Fitting a minibinder to the strand and helix of a solute-binding protein

A protein surface that combines an exposed strand with a helix poses a mixed chemical problem. The strand offers backbone hydrogen bonds, while the side chains around it range from greasy to charged, so a binder has to bury the former without leaving the latter short of partners. Here the target is an Enterobacteriaceae protein with a solute-binding protein family 3/N-terminal domain, and the binder has 90 residues. All structures and binding effects below come from computation, and none is an experimental finding.

Target sequence: MIPITSQNRIPLLQNGTFDFECGSTTNNAERQKQAAFSNTIFVVGTRLLTKKGGDIKDFADLKGKAVVVTSGTTSEVLLNKLNEEQKMNMRIISAKDHGDSFRTLESGRAVAFMMDDALLAGERAKAKKPDNWEIVGKPQSQEAYGCMLRKDDPQSQKADG

Starting binder: SLIRYIPLTVPLFAGGEITFLFPVSERRSARRLARLMKRNANKTDLYAGIFAELAESGDREAHRLLAEFFRDPSERTMEKLKRKYDRMQQ

Predicted starting complex, target first:
Amino acid sequence: MIPITSQNRIPLLQNGTFDFECGSTTNNAERQKQAAFSNTIFVVGTRLLTKKGGDIKDFADLKGKAVVVTSGTTSEVLLNKLNEEQKMNMRIISAKDHGDSFRTLESGRAVAFMMDDALLAGERAKAKKPDNWEIVGKPQSQEAYGCMLRKDDPQSQKADG
Amino acid sequence: SLIRYIPLTVPLFAGGEITFLFPVSERRSARRLARLMKRNANKTDLYAGIFAELAESGDREAHRLLAEFFRDPSERTMEKLKRKYDRMQQ
Repeated sequence: MIPITSQNRIPLLQNGTFDFECGSTTNNAERQKQAAFSNTIFVVGTRLLTKKGGDIKDFADLKGKAVVVTSGTTSEVLLNKLNEEQKMNMRIISAKDHGDSFRTLESGRAVAFMMDDALLAGERAKAKKPDNWEIVGKPQSQEAYGCMLRKDDPQSQKADG
Repeated sequence: SLIRYIPLTVPLFAGGEITFLFPVSERRSARRLARLMKRNANKTDLYAGIFAELAESGDREAHRLLAEFFRDPSERTMEKLKRKYDRMQQ
């Protein structure tokens, strides 16, 4: 069984080859035998947490800016790829965990924190002044938690098996 | 054969939304989640973060608790998630 991390989710899901159970890579047959696996999926999009009223409203606004991601996540991979392919000249700061990423944003060392919108909402909710922060940007990718989705079709997974 | 899903879209407290997909056979669980989130509208951002962080973790207990929650969404099962989340933040 391979542990599921943010690094593994996006590439494998996009290829349609990844069996996903509530954070595990076990196939559907073994998942169903375990009885604890949920068939419910929630879908998140990778977006930006930023200071409300600032200049960042979408990913294009990151050109030339300092942006924080959490090390070892698919957001780190995606942001580096965006930076190279779009010639954005971002300064990408890799923080050790999501809390440190938020502190980097809060301190002003980065103008945005790129991550799954559900995770960003959680960090915002824990902030001292949540109303100072907003989630912006057109979702750059989809991630599904729970049951596995086929590549390019978030609803095609889940034969009754 | 293809399993059909019911989307449940829940607004987040500070704006935006999150979408859950339930198999049609689990319509009752979807309705329970909808009612739970409506009763706790001011906590939806926190709940979304808890779901995502526990799902992202490599922790088997966290995943078991998520499965239990989505089969039977309630304040009781949500509190179990919150306690697990709090331990992992220490």

In the starting model, the binder's second strand pairs with the target's backbone at Ile41 and Val43. The binder's first helix lies against the target helix bearing Ala118, Leu119 and Ala121, and its second helix reaches target Thr40. Each trial mutates the best design so far and is compared with it.

Trial 1. E17V+D45G sharply decreases predicted affinity. Binder Asp45, in the first helix, packs on target Ala121, makes a backbone hydrogen bond with Gly122 and forms a salt bridge with Arg124. Glycine only grazes this helix. On the binder's second strand, Val17 gains a backbone hydrogen bond to target Asp117, but the pose shifts and packing on target Asn39, Ile41 and Val43 is reduced. Removing the aspartate side chain is a plausible cause, though the mutations are not tested separately.

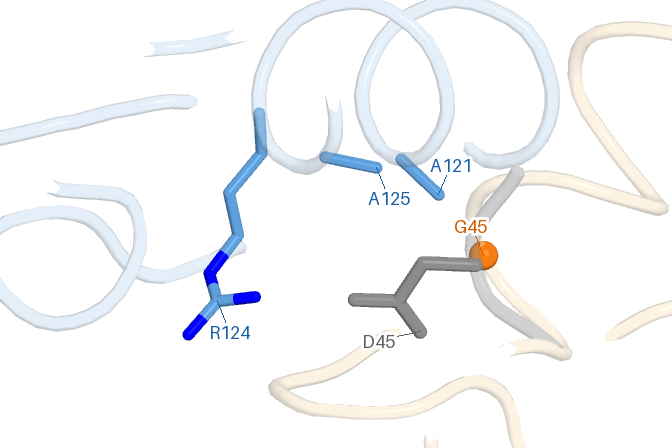
D45G near target Ala121, Arg124 and Ala125, with the old side chain in gray, the new one in orange and target residues in blue. Here and below, any dashes link polar atoms that lie close in one sampled model; the text follows the consensus of the predictions, so the two can differ.

Trial 2. With G49V+H63T, the design ranks far lower. The model cannot place it reliably, so only the old contacts offer clues. Binder Gly49 makes a backbone hydrogen bond with target Ala118, an approach that may leave no room for a side chain. Binder His63, in the second helix, packs on target Cys22, which the shorter threonine might not reach.

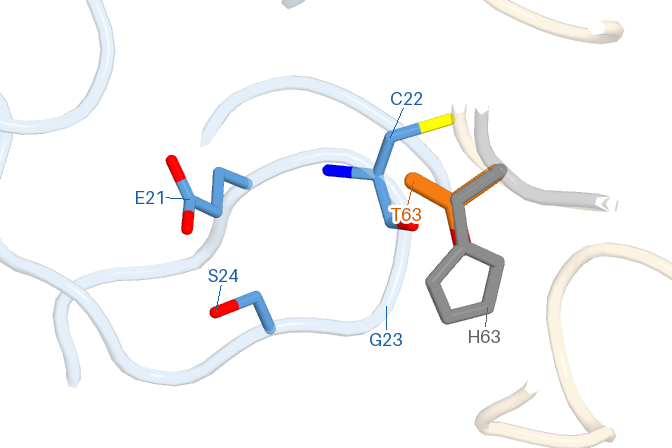
H63T near target Glu21, Cys22 and Gly23, with the variant overlaid on the earlier design's pose.

Trial 3. E56Q+S57W increases predicted affinity. Both positions lie in the binder's first helix. Glu56 hydrogen-bonds to target His98 but sits near the like charge of Asp116, whereas neutral Gln56 bonds to target Tyr145. Ser57 has no stable contact, while the large indole of Trp57 both packs on and hydrogen-bonds to target His98. As the pose adjusts, binder Leu12 and Ala14 gain packing on the target helix and Ala52 loses some of its contacts. The added aromatic surface may help, but the credit belongs to the pair, and both are kept.

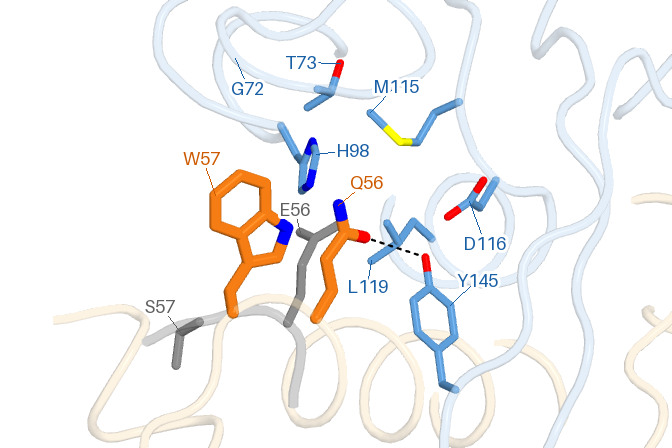
E56Q and S57W among target His98, Asp116, Leu119 and Tyr145.

Trial 4. R4S+Q89S leaves predicted affinity about the same. Binder Arg4, in a loop, has no lasting target contact, and Gln89, in the third helix, only brushes target Lys126. Neither serine engages the target, so little seems to be at stake despite a shift in pose. Neither is kept.

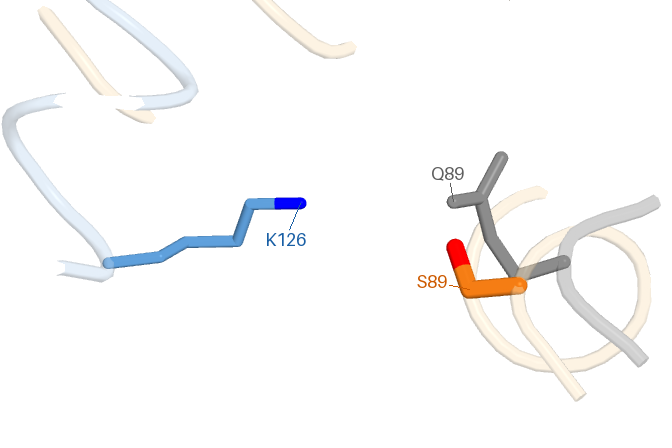
Q89S near target Lys126.

Trial 5. Predicted affinity decreases steeply with D45L+A67V, and no trustworthy pose emerges. Leucine cannot reproduce the salt bridge from binder Asp45 to target Arg124. Binder Ala67, in the second helix, packs on target Phe37, where a branched valine could be too bulky. Either change might be responsible.

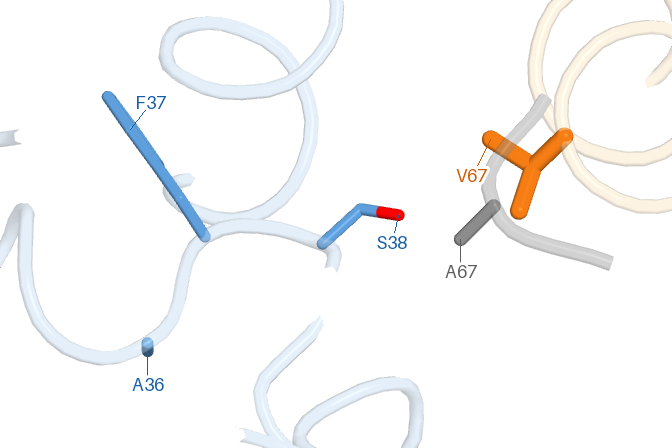
A67V beside target Ala36, Phe37 and Ser38.

Trial 6. D45W+F70L ranks much lower, and its binding mode is unresolved. Tryptophan puts a large neutral ring where binder Asp45 meets target Ala121 and Arg124. In the second helix, leucine replaces Phe70, whose flat ring covers target Thr40 and Phe42. The pair may crowd one patch while underfilling another.

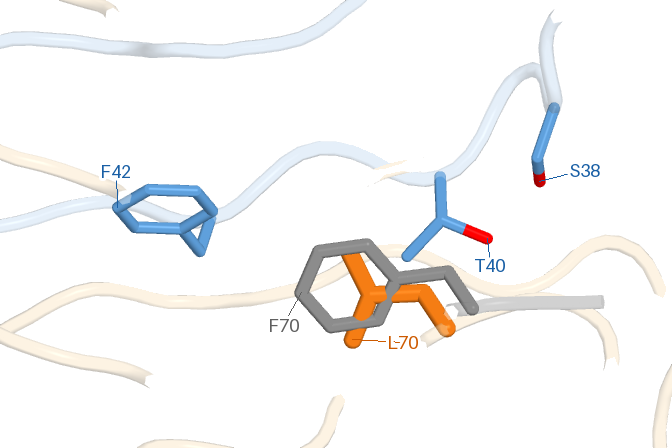
F70L near target Ser38, Thr40 and Phe42, with the variant superimposed on the earlier design's pose.

Trial 7. A14T+R60V brings a large decrease in predicted affinity. Binder Ala14, in a loop, nestles against target Ala121, Arg124 and Ile135 and makes a backbone hydrogen bond with Ile135. Thr14 hydrogen-bonds to Arg124 but gives up the other partners, and binder Leu12 and Ile18 lose packing too. Position 60, in the second helix, has no persistent contact either way. Threonine may be too large for this niche, a reminder that new hydrogen bonds need not improve a design.

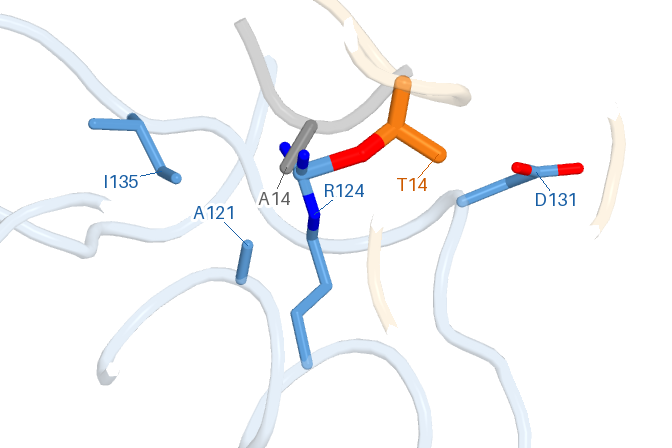
A14T among target Ala121, Arg124 and Ile135.

Trial 8. The G49S+Y85F variant ranks far lower and cannot be docked with confidence. Even serine adds bulk where binder Gly49 meets target Ala118, which fits the crowding suspected for valine. However, phenylalanine also removes the hydroxyl of binder Tyr85, in the third helix, and with it the means to hydrogen-bond to target Lys126.

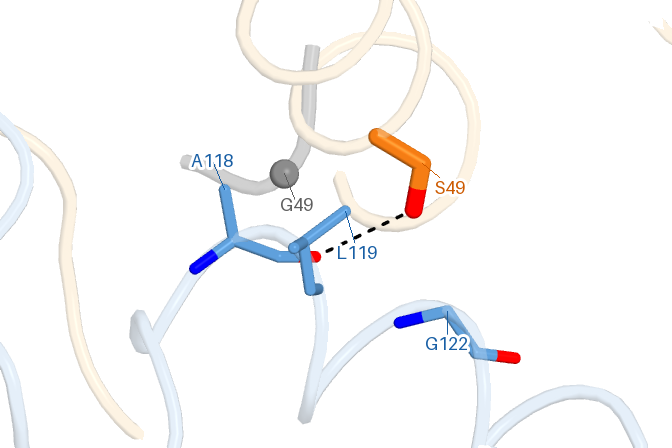
G49S facing target Ala118, Leu119 and Gly122.

Trial 9. For D45L+R64Y, predicted affinity decreases greatly, again without a dependable pose. Binder Arg64, in the second helix, makes no regular target contact, so suspicion falls on the loss of Asp45 beside target Ala121 and Arg124. Glycine, leucine and tryptophan all fare poorly there, suggesting a need for a compact polar side chain, although each comes with a second mutation.

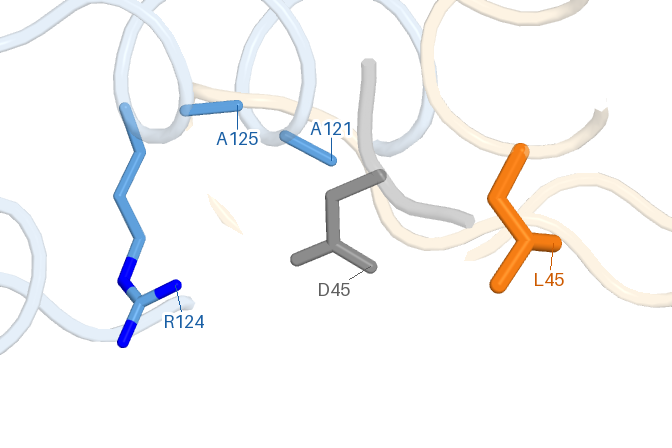
D45L near target Ala121, Arg124 and Ala125, with the variant placed on the earlier design's pose.

Trial 10. A52V+R60P ranks higher. In the first helix, binder Ala52 touches target Leu119, and valine extends that packing to Asp116 and Tyr145, probably filling spare room. Pro60, like the arginine it replaces, has no steady contact, though it could affect the binder's shape. The pose shifts, bringing binder Leu12 onto target Ala118 and Leu46 onto Lys126. Binder Trp57 loses its hydrogen bond to target His98, and Asp45 loses its salt bridge, so that charge pair alone is unlikely to explain the earlier results at position 45. Both mutations carry forward.

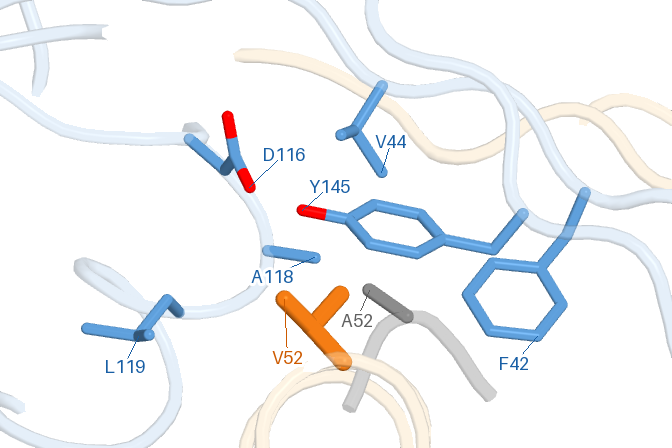
A52V among target Phe42, Asp116, Leu119 and Tyr145.

Trial 11. L8H+L12F decreases predicted affinity by a wide margin. Both lie on the binder's first strand, where position 8 makes no consistent target contact. Phe12 packs on target Asp117, Ala118 and Ala121 just as leucine does, but nearby binder Ala14 loses packing on Ala121 and Arg124 and its backbone bond to Ile135. The larger ring may lever that loop away.

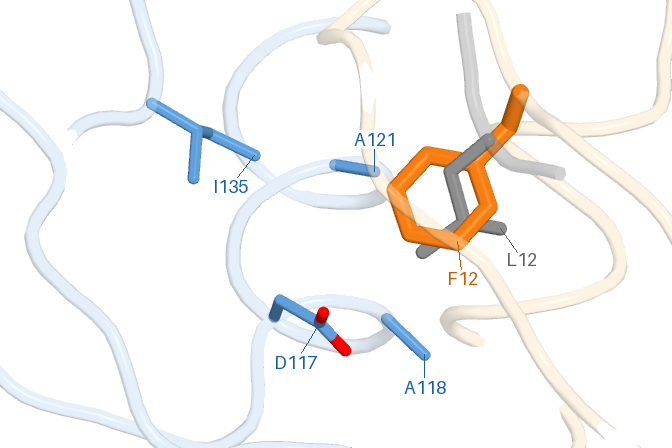
L12F beside target Asp117, Ala118, Ala121 and Ile135.

Trial 12. With T9V+E17P, the design ranks much lower and its placement is uncertain. Binder Thr9, on the first strand, has no stable target partner. Glu17 by now makes a backbone hydrogen bond to target Asp117. Proline lacks an amide hydrogen and fits strands poorly, so it could disrupt both that bond and the adjoining strand pairing.

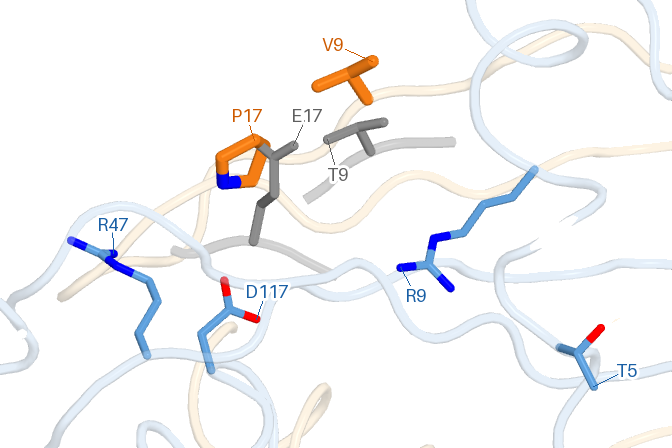
E17P and T9V, shown with target Thr5, Arg9, Arg47 and Asp117.

Trial 13. Predicted affinity decreases with E17Y+S25R. Binder Tyr17 loses the backbone bond to target Asp117 and only skims that residue and Val43, so its ring apparently offers little in return. Binder loop position 25 has no lasting contact as serine or arginine.

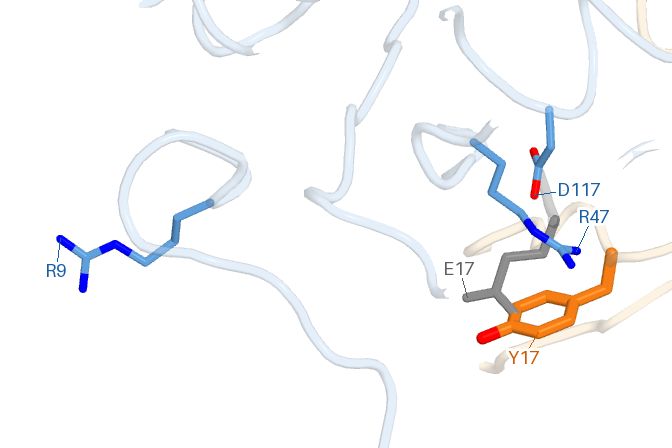
E17Y near target Arg9, Arg47 and Asp117.

Trial 14. L12R+L21N ranks far lower, with no convincing model of the complex. Binder Leu12 rests on target Asp117, Ala118 and Ala121. Leu21, on the second strand, covers target Leu13 and Ile41 while pairing with the Ile41 backbone. Arginine and asparagine put polar groups on these largely greasy patches, where shedding water is likely to be costly.

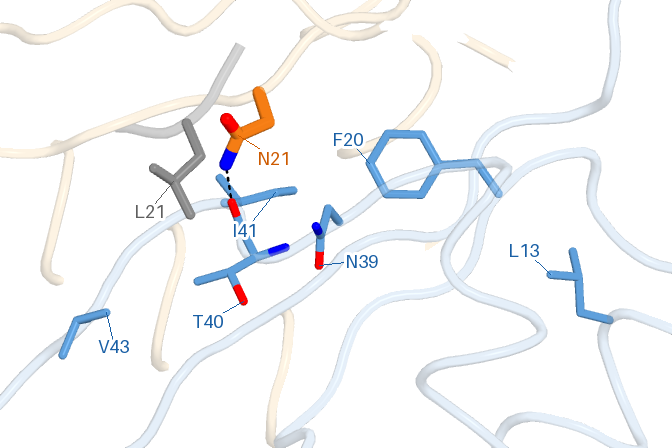
L21N near target Leu13, Ile41 and Val43.

Trial 15. R4H+Q56E increases predicted affinity. Binder His4 just grazes target Thr17, where arginine has no steady contact. Gln56 by now hydrogen-bonds to target His98, Asp116 and Tyr145. The restored glutamate keeps only the His98 bond, packs on His98 and Tyr145, and again sits near the like charge of Asp116. In the shifted pose, binder Asp45 regains its backbone bond with target Gly122, while Val52 leaves Asp116. These contacts do not clearly explain the gain, but they suggest that charge removal may not be what helps in trial 3. Both mutations are kept.

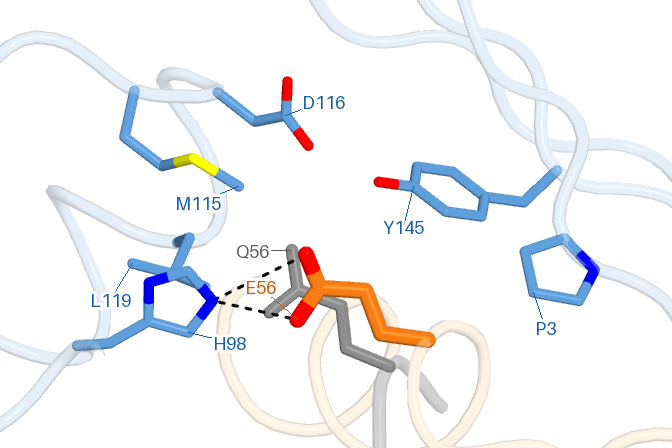
Q56E among target His98, Asp116, Leu119 and Tyr145.

The best design overall is the one from trial 15, which differs from the start by R4H+A52V+S57W+R60P. It ranks far higher than the starting binder, and its interface is predicted with confidence.

Final binder: SLIHYIPLTVPLFAGGEITFLFPVSERRSARRLARLMKRNANKTDLYAGIFVELAEWGDPEAHRLLAEFFRDPSERTMEKLKRKYDRMQQ

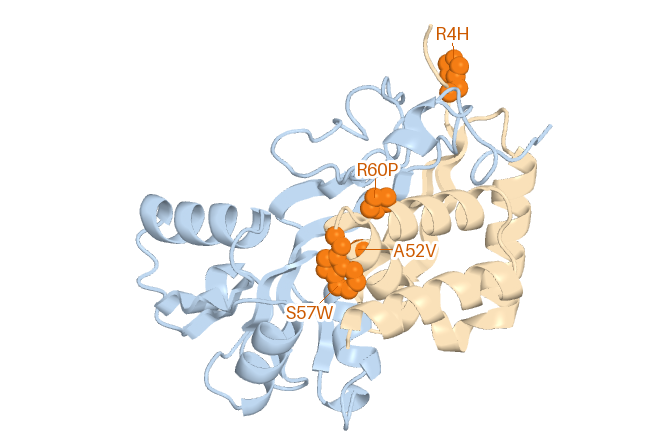
The final complex, with the target in pale blue, the binder in pale orange and side chains that differ from the start as orange spheres.

For this target, the predictions favor a binder strand paired with target Ile41 and Val43, supported by hydrophobic side chains. Binder Leu21 covers target Ile41, while Ile18, Phe20, Phe51 and Phe70 gather around target Phe42. Against the target helix, they favor a close fit in size, with binder leucine at 12, alanine at 14, a compact aspartate at 45, glycine at 49 and valine at 52. Near target His98, binder position 56 appears to accept glutamate or glutamine. Trp57 belongs to the higher-ranking designs too, though it has no steady contact in the final model.

The changes to avoid are extra bulk at binder positions 12, 14 and 49, polar replacements for Leu12 and Leu21, proline or tyrosine at 17, and the loss of Asp45. Because the mutations come in pairs, each of these preferences remains an inference.